Designing a minibinder for a Robertkochia sensor of an ECF-type sigma factor

Target sensor, possibly a single domain: MKHLLKISCILAFMFTFAGYAQIHDEEAKLIQEAFGVDKKDMLMMYMALPDDEATVFWPIYDAYTGEKNKLGMERYQILKDYAANYESLSADQADDLTTRLLKNNMAIEKLQLKYYNKMKKAVNPLQASKFIQVEKYIESTMRVRLQNNIPFIGEAGQLKG

Starting binder, 87 residues: MSERFREFLKALLKIQKKYKEKGKSAESEEEVERIVEEAEREMDEVFERYATSEEERFDFKFILTIAKELLSLELNAILLERQRRRR

Here is the predicted structure of the unmutated complex.
Amino acid sequence: MKHLLKISCILAFMFTFAGYAQIHDEEAKLIQEAFGVDKKDMLMMYMALPDDEATVFWPIYDAYTGEKNKLGMERYQILKDYAANYESLSADQADDLTTRLLKNNMAIEKLQLKYYNKMKKAVNPLQASKFIQVEKYIESTMRVRLQNNIPFIGEAGQLKG
Amino acid sequence: MSERFREFLKALLKIQKKYKEKGKSAESEEEVERIVEEAEREMDEVFERYATSEEERFDFKFILTIAKELLSLELNAILLERQRRRR
């Protein structure tokens, strides 16, 4: 009985290792940890908040990044799926990837509105608006640079339906 | 977690730290651009060293692109802050 239970626990642990989605999540967490500090430092330079405002603002920003990480991981996977299939993309794949991307964009906008309202309440509307402007600036430059590495539909072949 | 991915990420972060420090003395957009270009060449060399399989190239390229853009954005932010202080 004891040996059978211990063997069962070992096998259950080995099968949870087969959940390689966690390995991808762990890679995404390392990426976020590595670059999240650099992004926050840059945002600190752009925001240039007085100490009293910084004390209340940055904890709200940290909570925002915690929620945004899941949406960022989703976007990464959408882009990876596109990059793997763009040369022979079917109409159904194009519809799926486009829908997922647009829904992800909408979810990010909704999250940003939520945290704009939290920052507005904690600090004021001008600083909360400045955060959105800087966040959008960073997102836009990143999106352009990432897109330069990803072909448009039809650049390397014909779309498949 | 791939050990090669961890080593690649560490190498990129080391380059970012090195060139972030170099960029603190930059006084013009042209100087920032030159420093960024030098950093990107070094990052490209590290990428080619580590990204040896086709499956790894997308993930490594994605991270490479992020590392490059964050460095460029940060050096320009440092320049902006210095220009504001000189007023």
């Amino acid at each position: 009985m004891k040996h059978l239970l211990k063997i069962s626990c070992i096998l259950a642990f080995m099968f949870t290792f087969a959940g390689y989605a966690q390995i991808h999540d762990e890679e995404a967490k390392l990426i976020q940890e590595a670059f999240g500090v650099d992004k926050k430092d840059m945002l600190m330079m752009y925001m240039a908040l007085p100490d009293d405002e910084a004390t209340v603002f940055w904890p709200i920003y940290d909570a925002y990044t915690g929620e945004k990480n899941k949406l960022g991981m989703e976007r990464y996977q959408i882009l990876k799926d596109y990059a793997a299939n763009y040369e022979s993309l079917s109409a159904d794949q194009a519809d799926d990837l486009t829908t997922r991307l647009l829904k992800n964009n909408m979810a990010i906008e909704k999250l940003q509105l939520k945290y704009y309202n939290k920052m507005k309440k904690a600090v004021n509307p001008l600083q909360a608006s400045k955060f959105i402007q800087v966040e959008k600036y960073i997102e836009s430059t990143m999106r352009v640079r990432l897109q330069n590495n990803i072909p448009f539909i039809g650049e390397a072949g014909q779309l498949k339906g | 977690m791939s050990e090669r991915f961890r080593e690649f990420l560490k190498a990129l972060l080391k380059i970012q730290k090195k060139y972030k420090e170099k960029g603190k003395s930059a006084e013009s957009e042209e100087e920032v651009e030159r420093i960024v270009e030098e950093a990107e060449r070094e990052m490209d060399e590290v990428f080619e060293r580590y990204a040896t399989s086709e499956e790894e190239r997308f993930d490594f390229k994605f991270i490479l692109t992020i590392a490059k853009e964050l460095l460029s954005l940060e050096l320009n932010a440092i320049l902006l802050e210095r220009q504001r202080r000189r007023r």

The site is largely helical. The binder's third helix runs across a nonpolar surface that includes the target's Phe35, Met42, Met45, Tyr76, Met142 and Leu146, flanked by charged Asp38, Lys80 and Arg145. The first two helices add contacts at the edges.

All structures and binding effects here are inferred by computation, not observed in experiments. Each design is made from, and compared with, the best so far, called the template. Mutations always refer to the binder.

Design 1. Problem: Is A67T a predicted upgrade? Solution: No, a downgrade. In the third helix, Ala67 rests against the target's Phe35. The mutant cannot be placed reliably, so its contacts are unknown, but a larger, polar, branched side chain may fit poorly beside that ring.

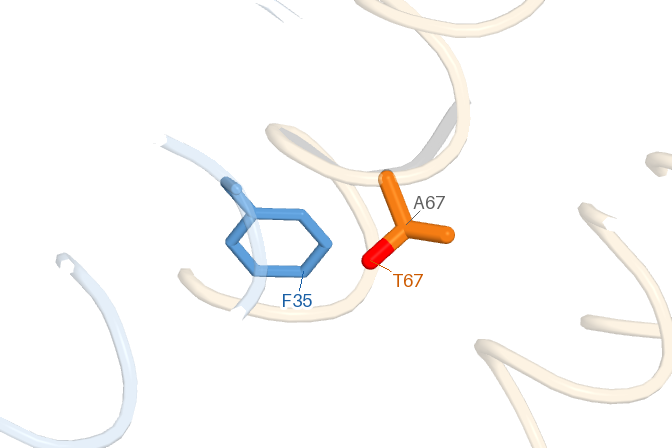
A67T, overlaid on the template's pose near the target's Phe35, with the old side chain gray, the new one orange and target residues blue. Each close-up shows one of several predicted models, with close polar atoms joined by dashes; the description keeps to bonds found in a majority of the models.

Design 2. Problem: Do F62N and R84T help or hurt predicted binding? Solution: They hurt. Phe62 lies against the target's Tyr76 and Leu146, while Arg84, near the binder's end, hydrogen-bonds to the target's Met45 backbone. The new pose is uncertain. Losing an aromatic ring from a nonpolar patch is a plausible cost, though the mutations are not separated.

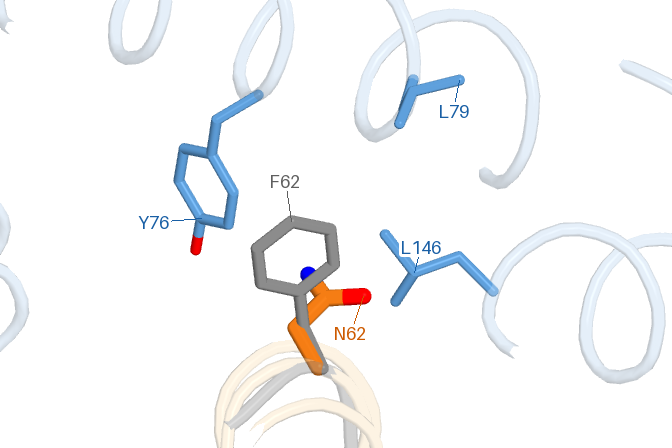
F62N, overlaid on the template's pose, with the target's Tyr76, Leu79 and Leu146.

Design 3. Problem: What is the computed verdict on R84G: a help, a hindrance or neither? Solution: Neither, really. Glycine gives up the hydrogen bond to the target's Met45 backbone, but also removes a positive charge near the target's Lys130. These effects may cancel, or both may be minor. The template keeps Arg84.

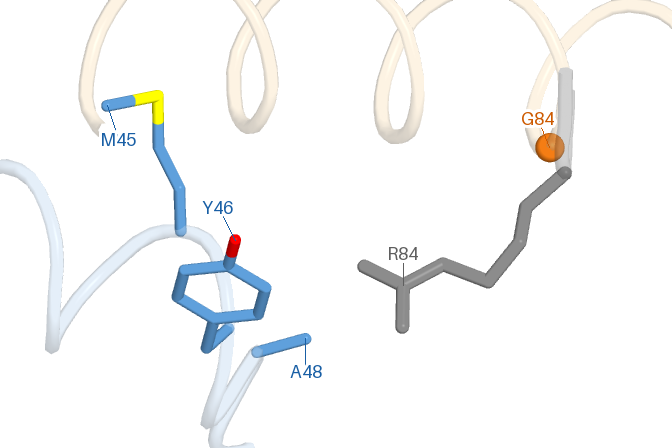
R84G with the target's Met45, Tyr46 and Ala48.

Design 4. Problem: Are F58N and D59Q harmful or helpful in the model? Solution: Very harmful, apparently. Early in the third helix, Phe58 covers the target's Tyr76, Lys80 and Ala83, while Asp59 hydrogen-bonds to that tyrosine and forms a salt bridge with that lysine. No dependable pose emerges, but losing both ring and charge probably undermines this end of the interface.

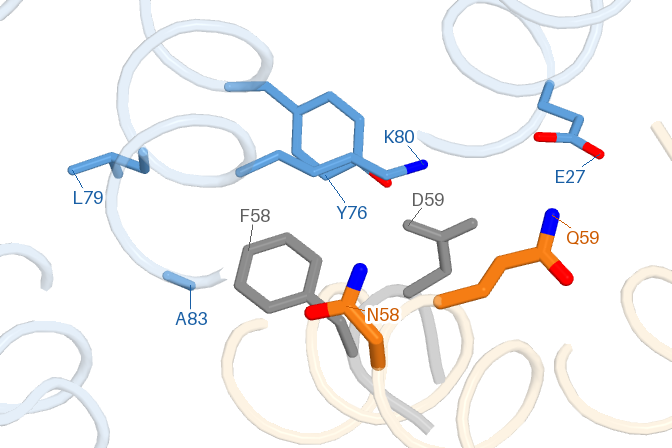
F58N and D59Q, overlaid on the template's pose, with the target's Glu27, Tyr76, Leu79, Lys80 and Ala83.

Design 5. Problem: Is A77G an expected upgrade? Solution: No, a downgrade. Ala77 sets its methyl group against the target's Met45 and Tyr46. Glycine removes that group and tends to loosen helices. Either could matter, and the mutant's placement is too doubtful to tell.

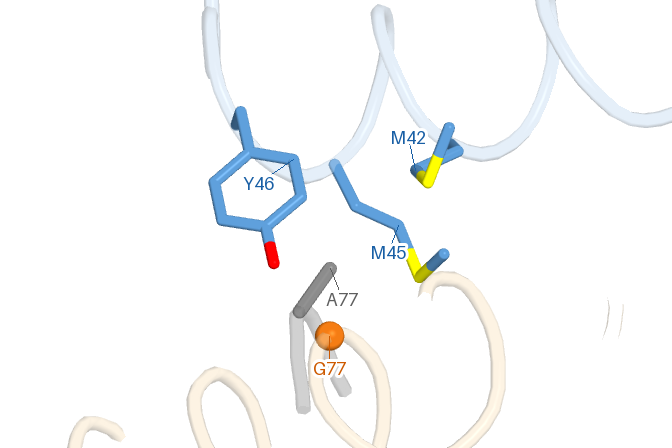
A77G with the target's Met42, Met45 and Tyr46.

Design 6. Problem: Do E40Y and D59K help or hurt predicted binding? Solution: They hurt badly. Glu40, in the second helix, pairs with the target's Arg145, and Asp59 with the target's Lys80. Neither replacement can form these salt bridges, and Lys59 could repel the former partner. With no trustworthy pose, this remains an inference.

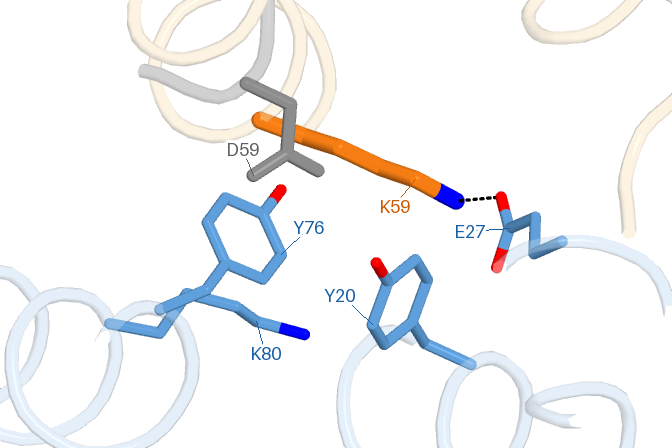
D59K with the target's Tyr20, Glu27, Tyr76 and Lys80.

Design 7. Problem: What is the computed verdict on K68E with E74L? Solution: A large help. Lys68 only grazes the target's Arg145, whereas Glu68 forms a salt bridge with it. Glu74 sits near the target's acidic Asp38 and Asp41, whereas uncharged Leu74 packs against the target's Asp38 and Met42. Both mutations plausibly relieve like-charge repulsion, though their shares are unknown. This becomes the template.

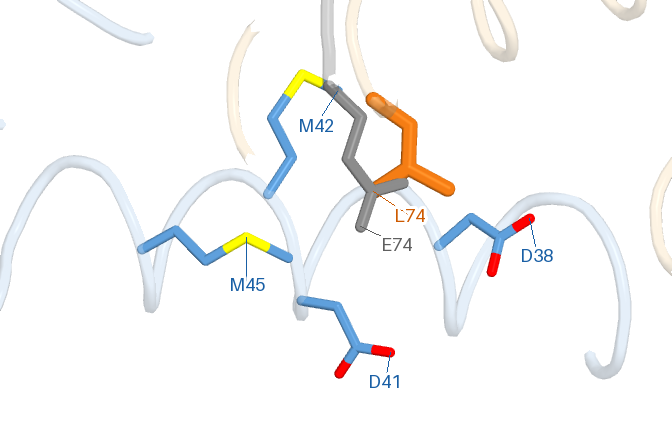
E74L with the target's Asp38, Asp41, Met42 and Met45.

Design 8. Problem: Are F62V and R84T harmful or helpful in the model? Solution: Harmful, apparently. Val62 still touches the target's Tyr76 but no longer reaches Leu146, and Thr84 makes no lasting contact. Since glycine is tolerated at 84, the lost ring is the likelier cause, here as in design 2.

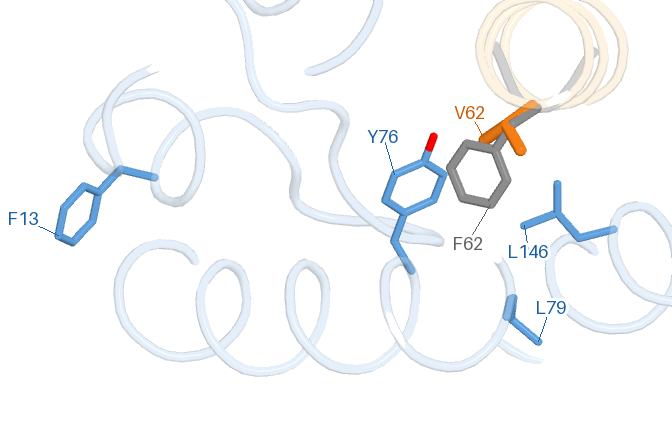
F62V with the target's Phe13, Tyr76, Leu79 and Leu146.

Design 9. Problem: Is D59V a predicted upgrade? Solution: No, a downgrade. Valine loses the hydrogen bond to the target's Tyr76 and the salt bridge to Lys80, and the binder's Phe58 also slips off that tyrosine. This single mutation suggests that the carboxylate matters in its own right.

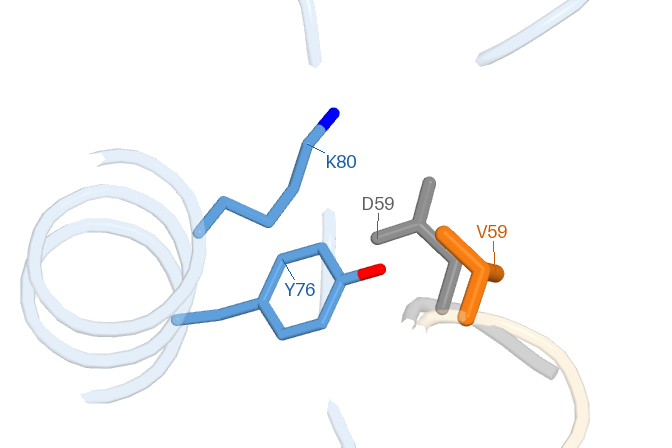
D59V with the target's Tyr76 and Lys80.

Design 10. Problem: Does L70Y help or hurt predicted binding? Solution: Neither. Leu70, midway along the third helix, contacts the target's Phe35, Asp38 and Lys39. Tyrosine keeps Phe35 and trades the others for Met42 and Met142. There seems to be room for a ring but no net gain, so Leu70 stays.

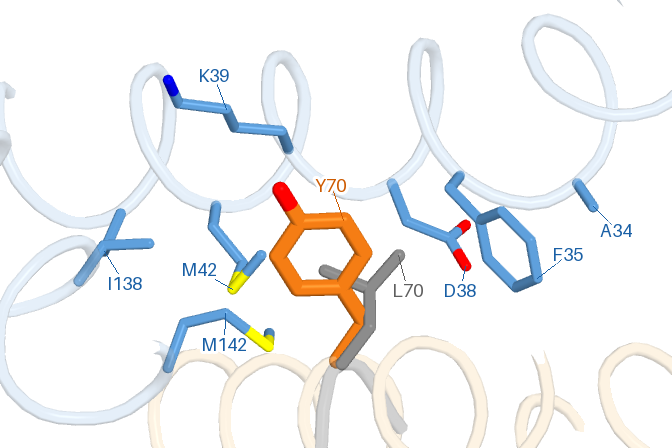
L70Y with the target's Ala34, Phe35, Asp38, Lys39, Met42, Ile138 and Met142.

Design 11. Problem: What is the computed verdict on I63K? Solution: A serious hindrance. Ile63 packs against the target's Phe35, which lysine scarcely reaches. The mutation probably pays twice, by losing nonpolar contact and by bringing a charge into greasy surroundings.

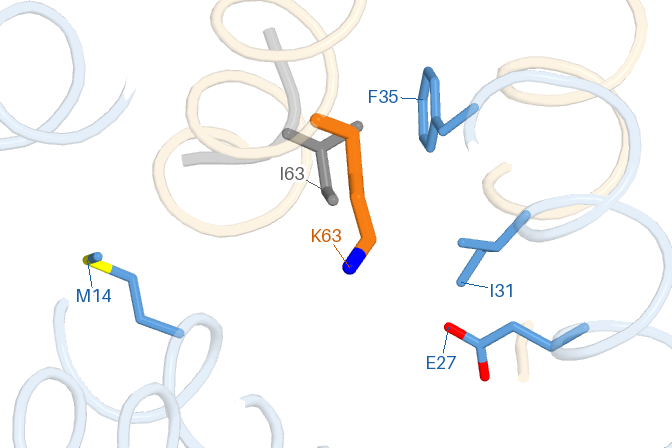
I63K with the target's Met14, Glu27, Ile31 and Phe35.

Design 12. Problem: Are F58L and D59S harmful or helpful in the model? Solution: Very harmful, apparently. Phe58 spans the target's Tyr76, Leu79, Lys80 and Ala83, but leucine retains only Ala83. Ser59 merely brushes the aspartate's two partners. The binder's Phe62 also shifts from the target's Tyr76 toward Leu79 and Ile150, suggesting that the smaller pair cannot hold this region in place.

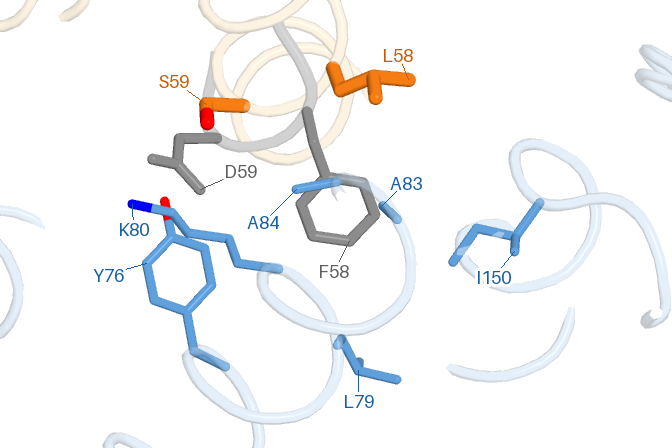
F58L and D59S with the target's Tyr76, Leu79, Lys80, Ala83, Ala84 and Ile150.

Design 13. Problem: Are K61Y and E69D an expected upgrade? Solution: No, a downgrade. Lys61 touches the target's Asn149, and tyrosine adds a hydrogen bond to it plus contact with Leu146. However, the binder's Thr65 loses those same interactions. The shorter Asp69 keeps the salt bridge to the target's Arg145 but misses Thr141. These losses may outweigh the gains, though neither mutation can be singled out.

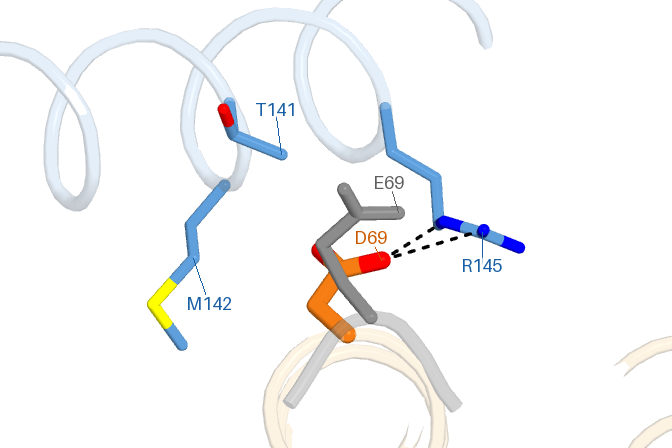
E69D with the target's Thr141, Met142 and Arg145.

Design 14. Problem: Do E69L and L74M help or hurt predicted binding? Solution: Neither. Leu69 preserves the glutamate's packing on the target's Thr141, Met142 and Arg145, but salt bridges to that arginine vanish from both binder positions 69 and 68. Met74 extends the leucine's contacts to the target's Asp41 and Met45. Extra packing may offset the lost charge pairs. The template is unchanged.

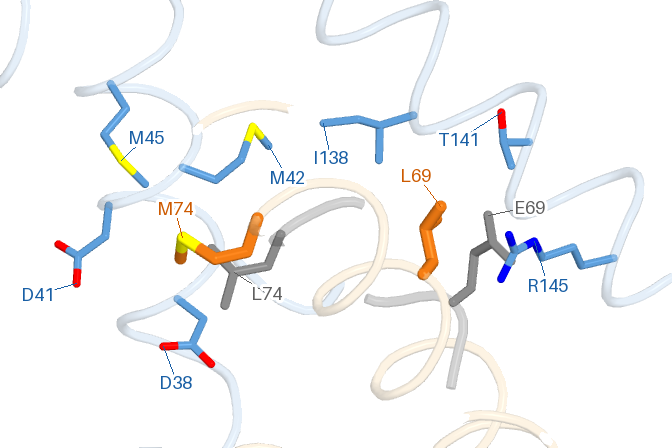
E69L and L74M with the target's Asp38, Asp41, Met42, Met45, Ile138, Thr141 and Arg145.

Design 15. Problem: What is the computed verdict on K61L? Solution: A help. Lys61 packs only against the target's Asn149, while leucine also reaches Leu146 and the loop residue Lys160. That target lysine now meets the binder's Phe47 and forms a salt bridge with its Asp44. Replacing a positive charge with a compact nonpolar group may let the loop settle closer. This becomes the template.

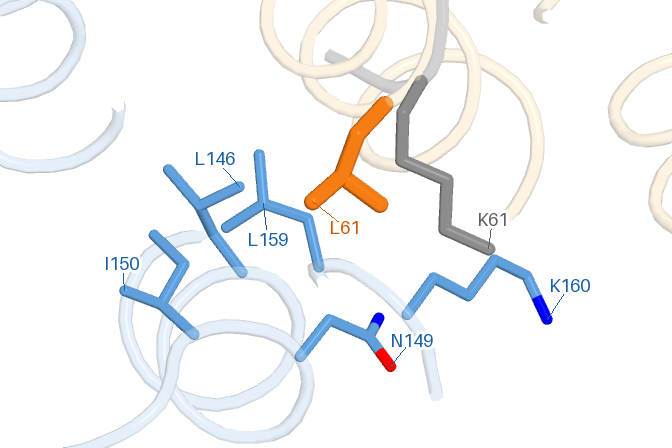
K61L with the target's Leu146, Asn149, Ile150, Leu159 and Lys160.

Design 16. Problem: Is F47K harmful or helpful in the model? Solution: Harmful, apparently. Phe47, in the second helix, supports the target's Lys160. Lys47 instead hydrogen-bonds to the backbone of the target's Gly161, and the binder loses its Asp44 salt bridge and its Glu54 hydrogen bond to the target's Gln158. A positive charge here probably unsettles the loop.

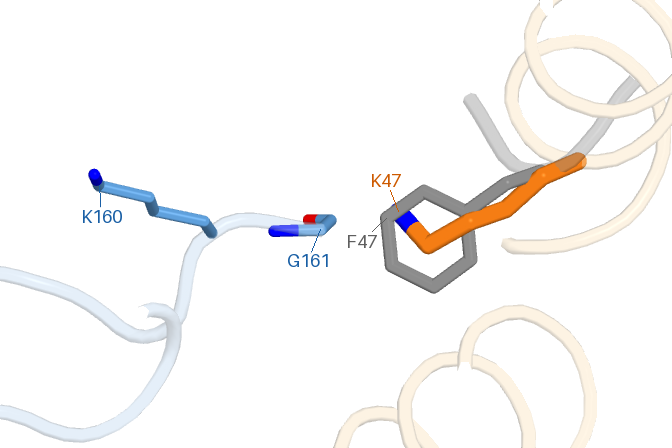
F47K with the target's Lys160 and Gly161.

Design 17. Problem: Is E81Y a predicted upgrade? Solution: No, more of a sidegrade. Late in the third helix, Glu81 hardly touches the target's Met45. Tyrosine packs against it, but the binder's Ala77 loses that contact, so the exchange seems even. Glu81 stays.

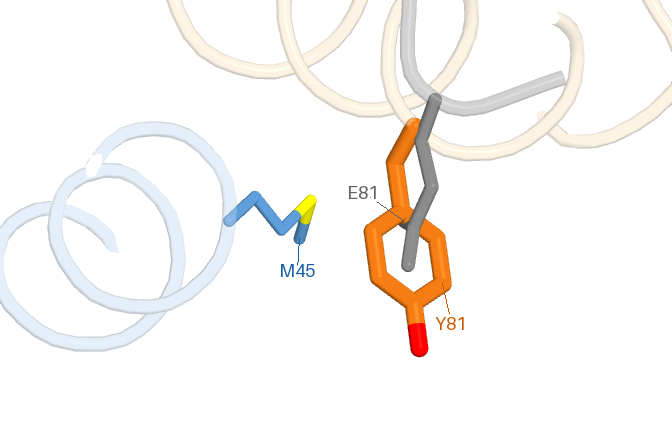
E81Y with the target's Met45.

Design 18. Problem: Do L64V and A67F help or hurt predicted binding? Solution: They hurt. Val64 keeps the leucine's contact with the target's Lys160. Phe67 finds no steady partner, and the target's Phe35 loses contact with binder positions 9, 63 and 67. Together with design 1, this suggests little room at 67, although Val64 may contribute.

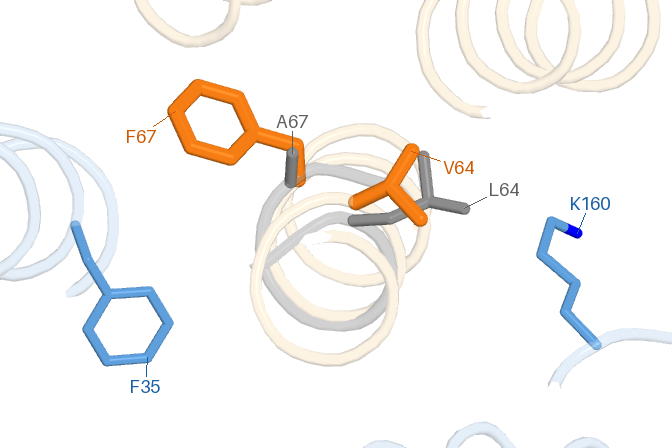
L64V and A67F with the target's Phe35 and Lys160.

The best design overall is design 15, which carries K61L, K68E and E74L. Its interface is modelled with confidence, and it is predicted to bind far better than the starting binder.

Final sequence: MSERFREFLKALLKIQKKYKEKGKSAESEEEVERIVEEAEREMDEVFERYATSEEERFDFLFILTIAEELLSLLLNAILLERQRRRR

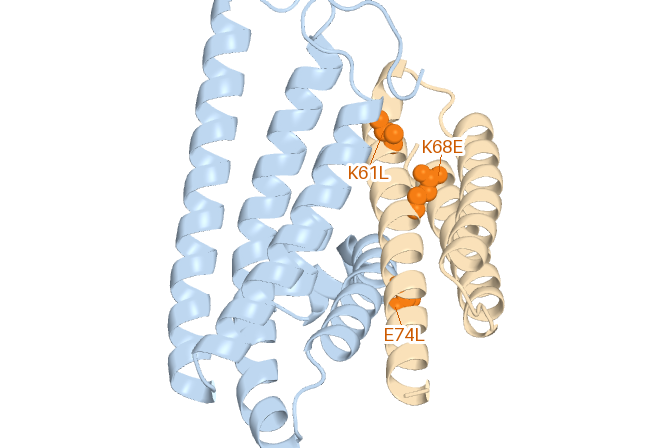
The final complex, with the target pale blue, the binder pale orange and side chains that differ from the start as orange spheres.

What does this target want from a binder? The predictions favor a long helix with a close-fitting nonpolar face. Binder Ile63 and a small Ala67 suit the target's Phe35, with leucine or tyrosine at 70. Aromatic Phe58 and Phe62 cover the patch around the target's Tyr76, and Ala77 fits beside the target's Met45 and Tyr46.

At the edges, they favor acidic Asp59 facing the target's Lys80 and, on evidence from paired mutations, glutamates at 40 and 68 facing Arg145 and leucine or methionine at 74 near Asp38. Binder Leu61 and Phe47, with Asp44 alongside, accommodate the target's Lys160. Positions 81 and 84 appear more forgiving.

The predictions argue against lysine at binder positions 47, 59, 61 or 63, smaller replacements for the rings at 58 and 62, added bulk at 67 and glycine at 77.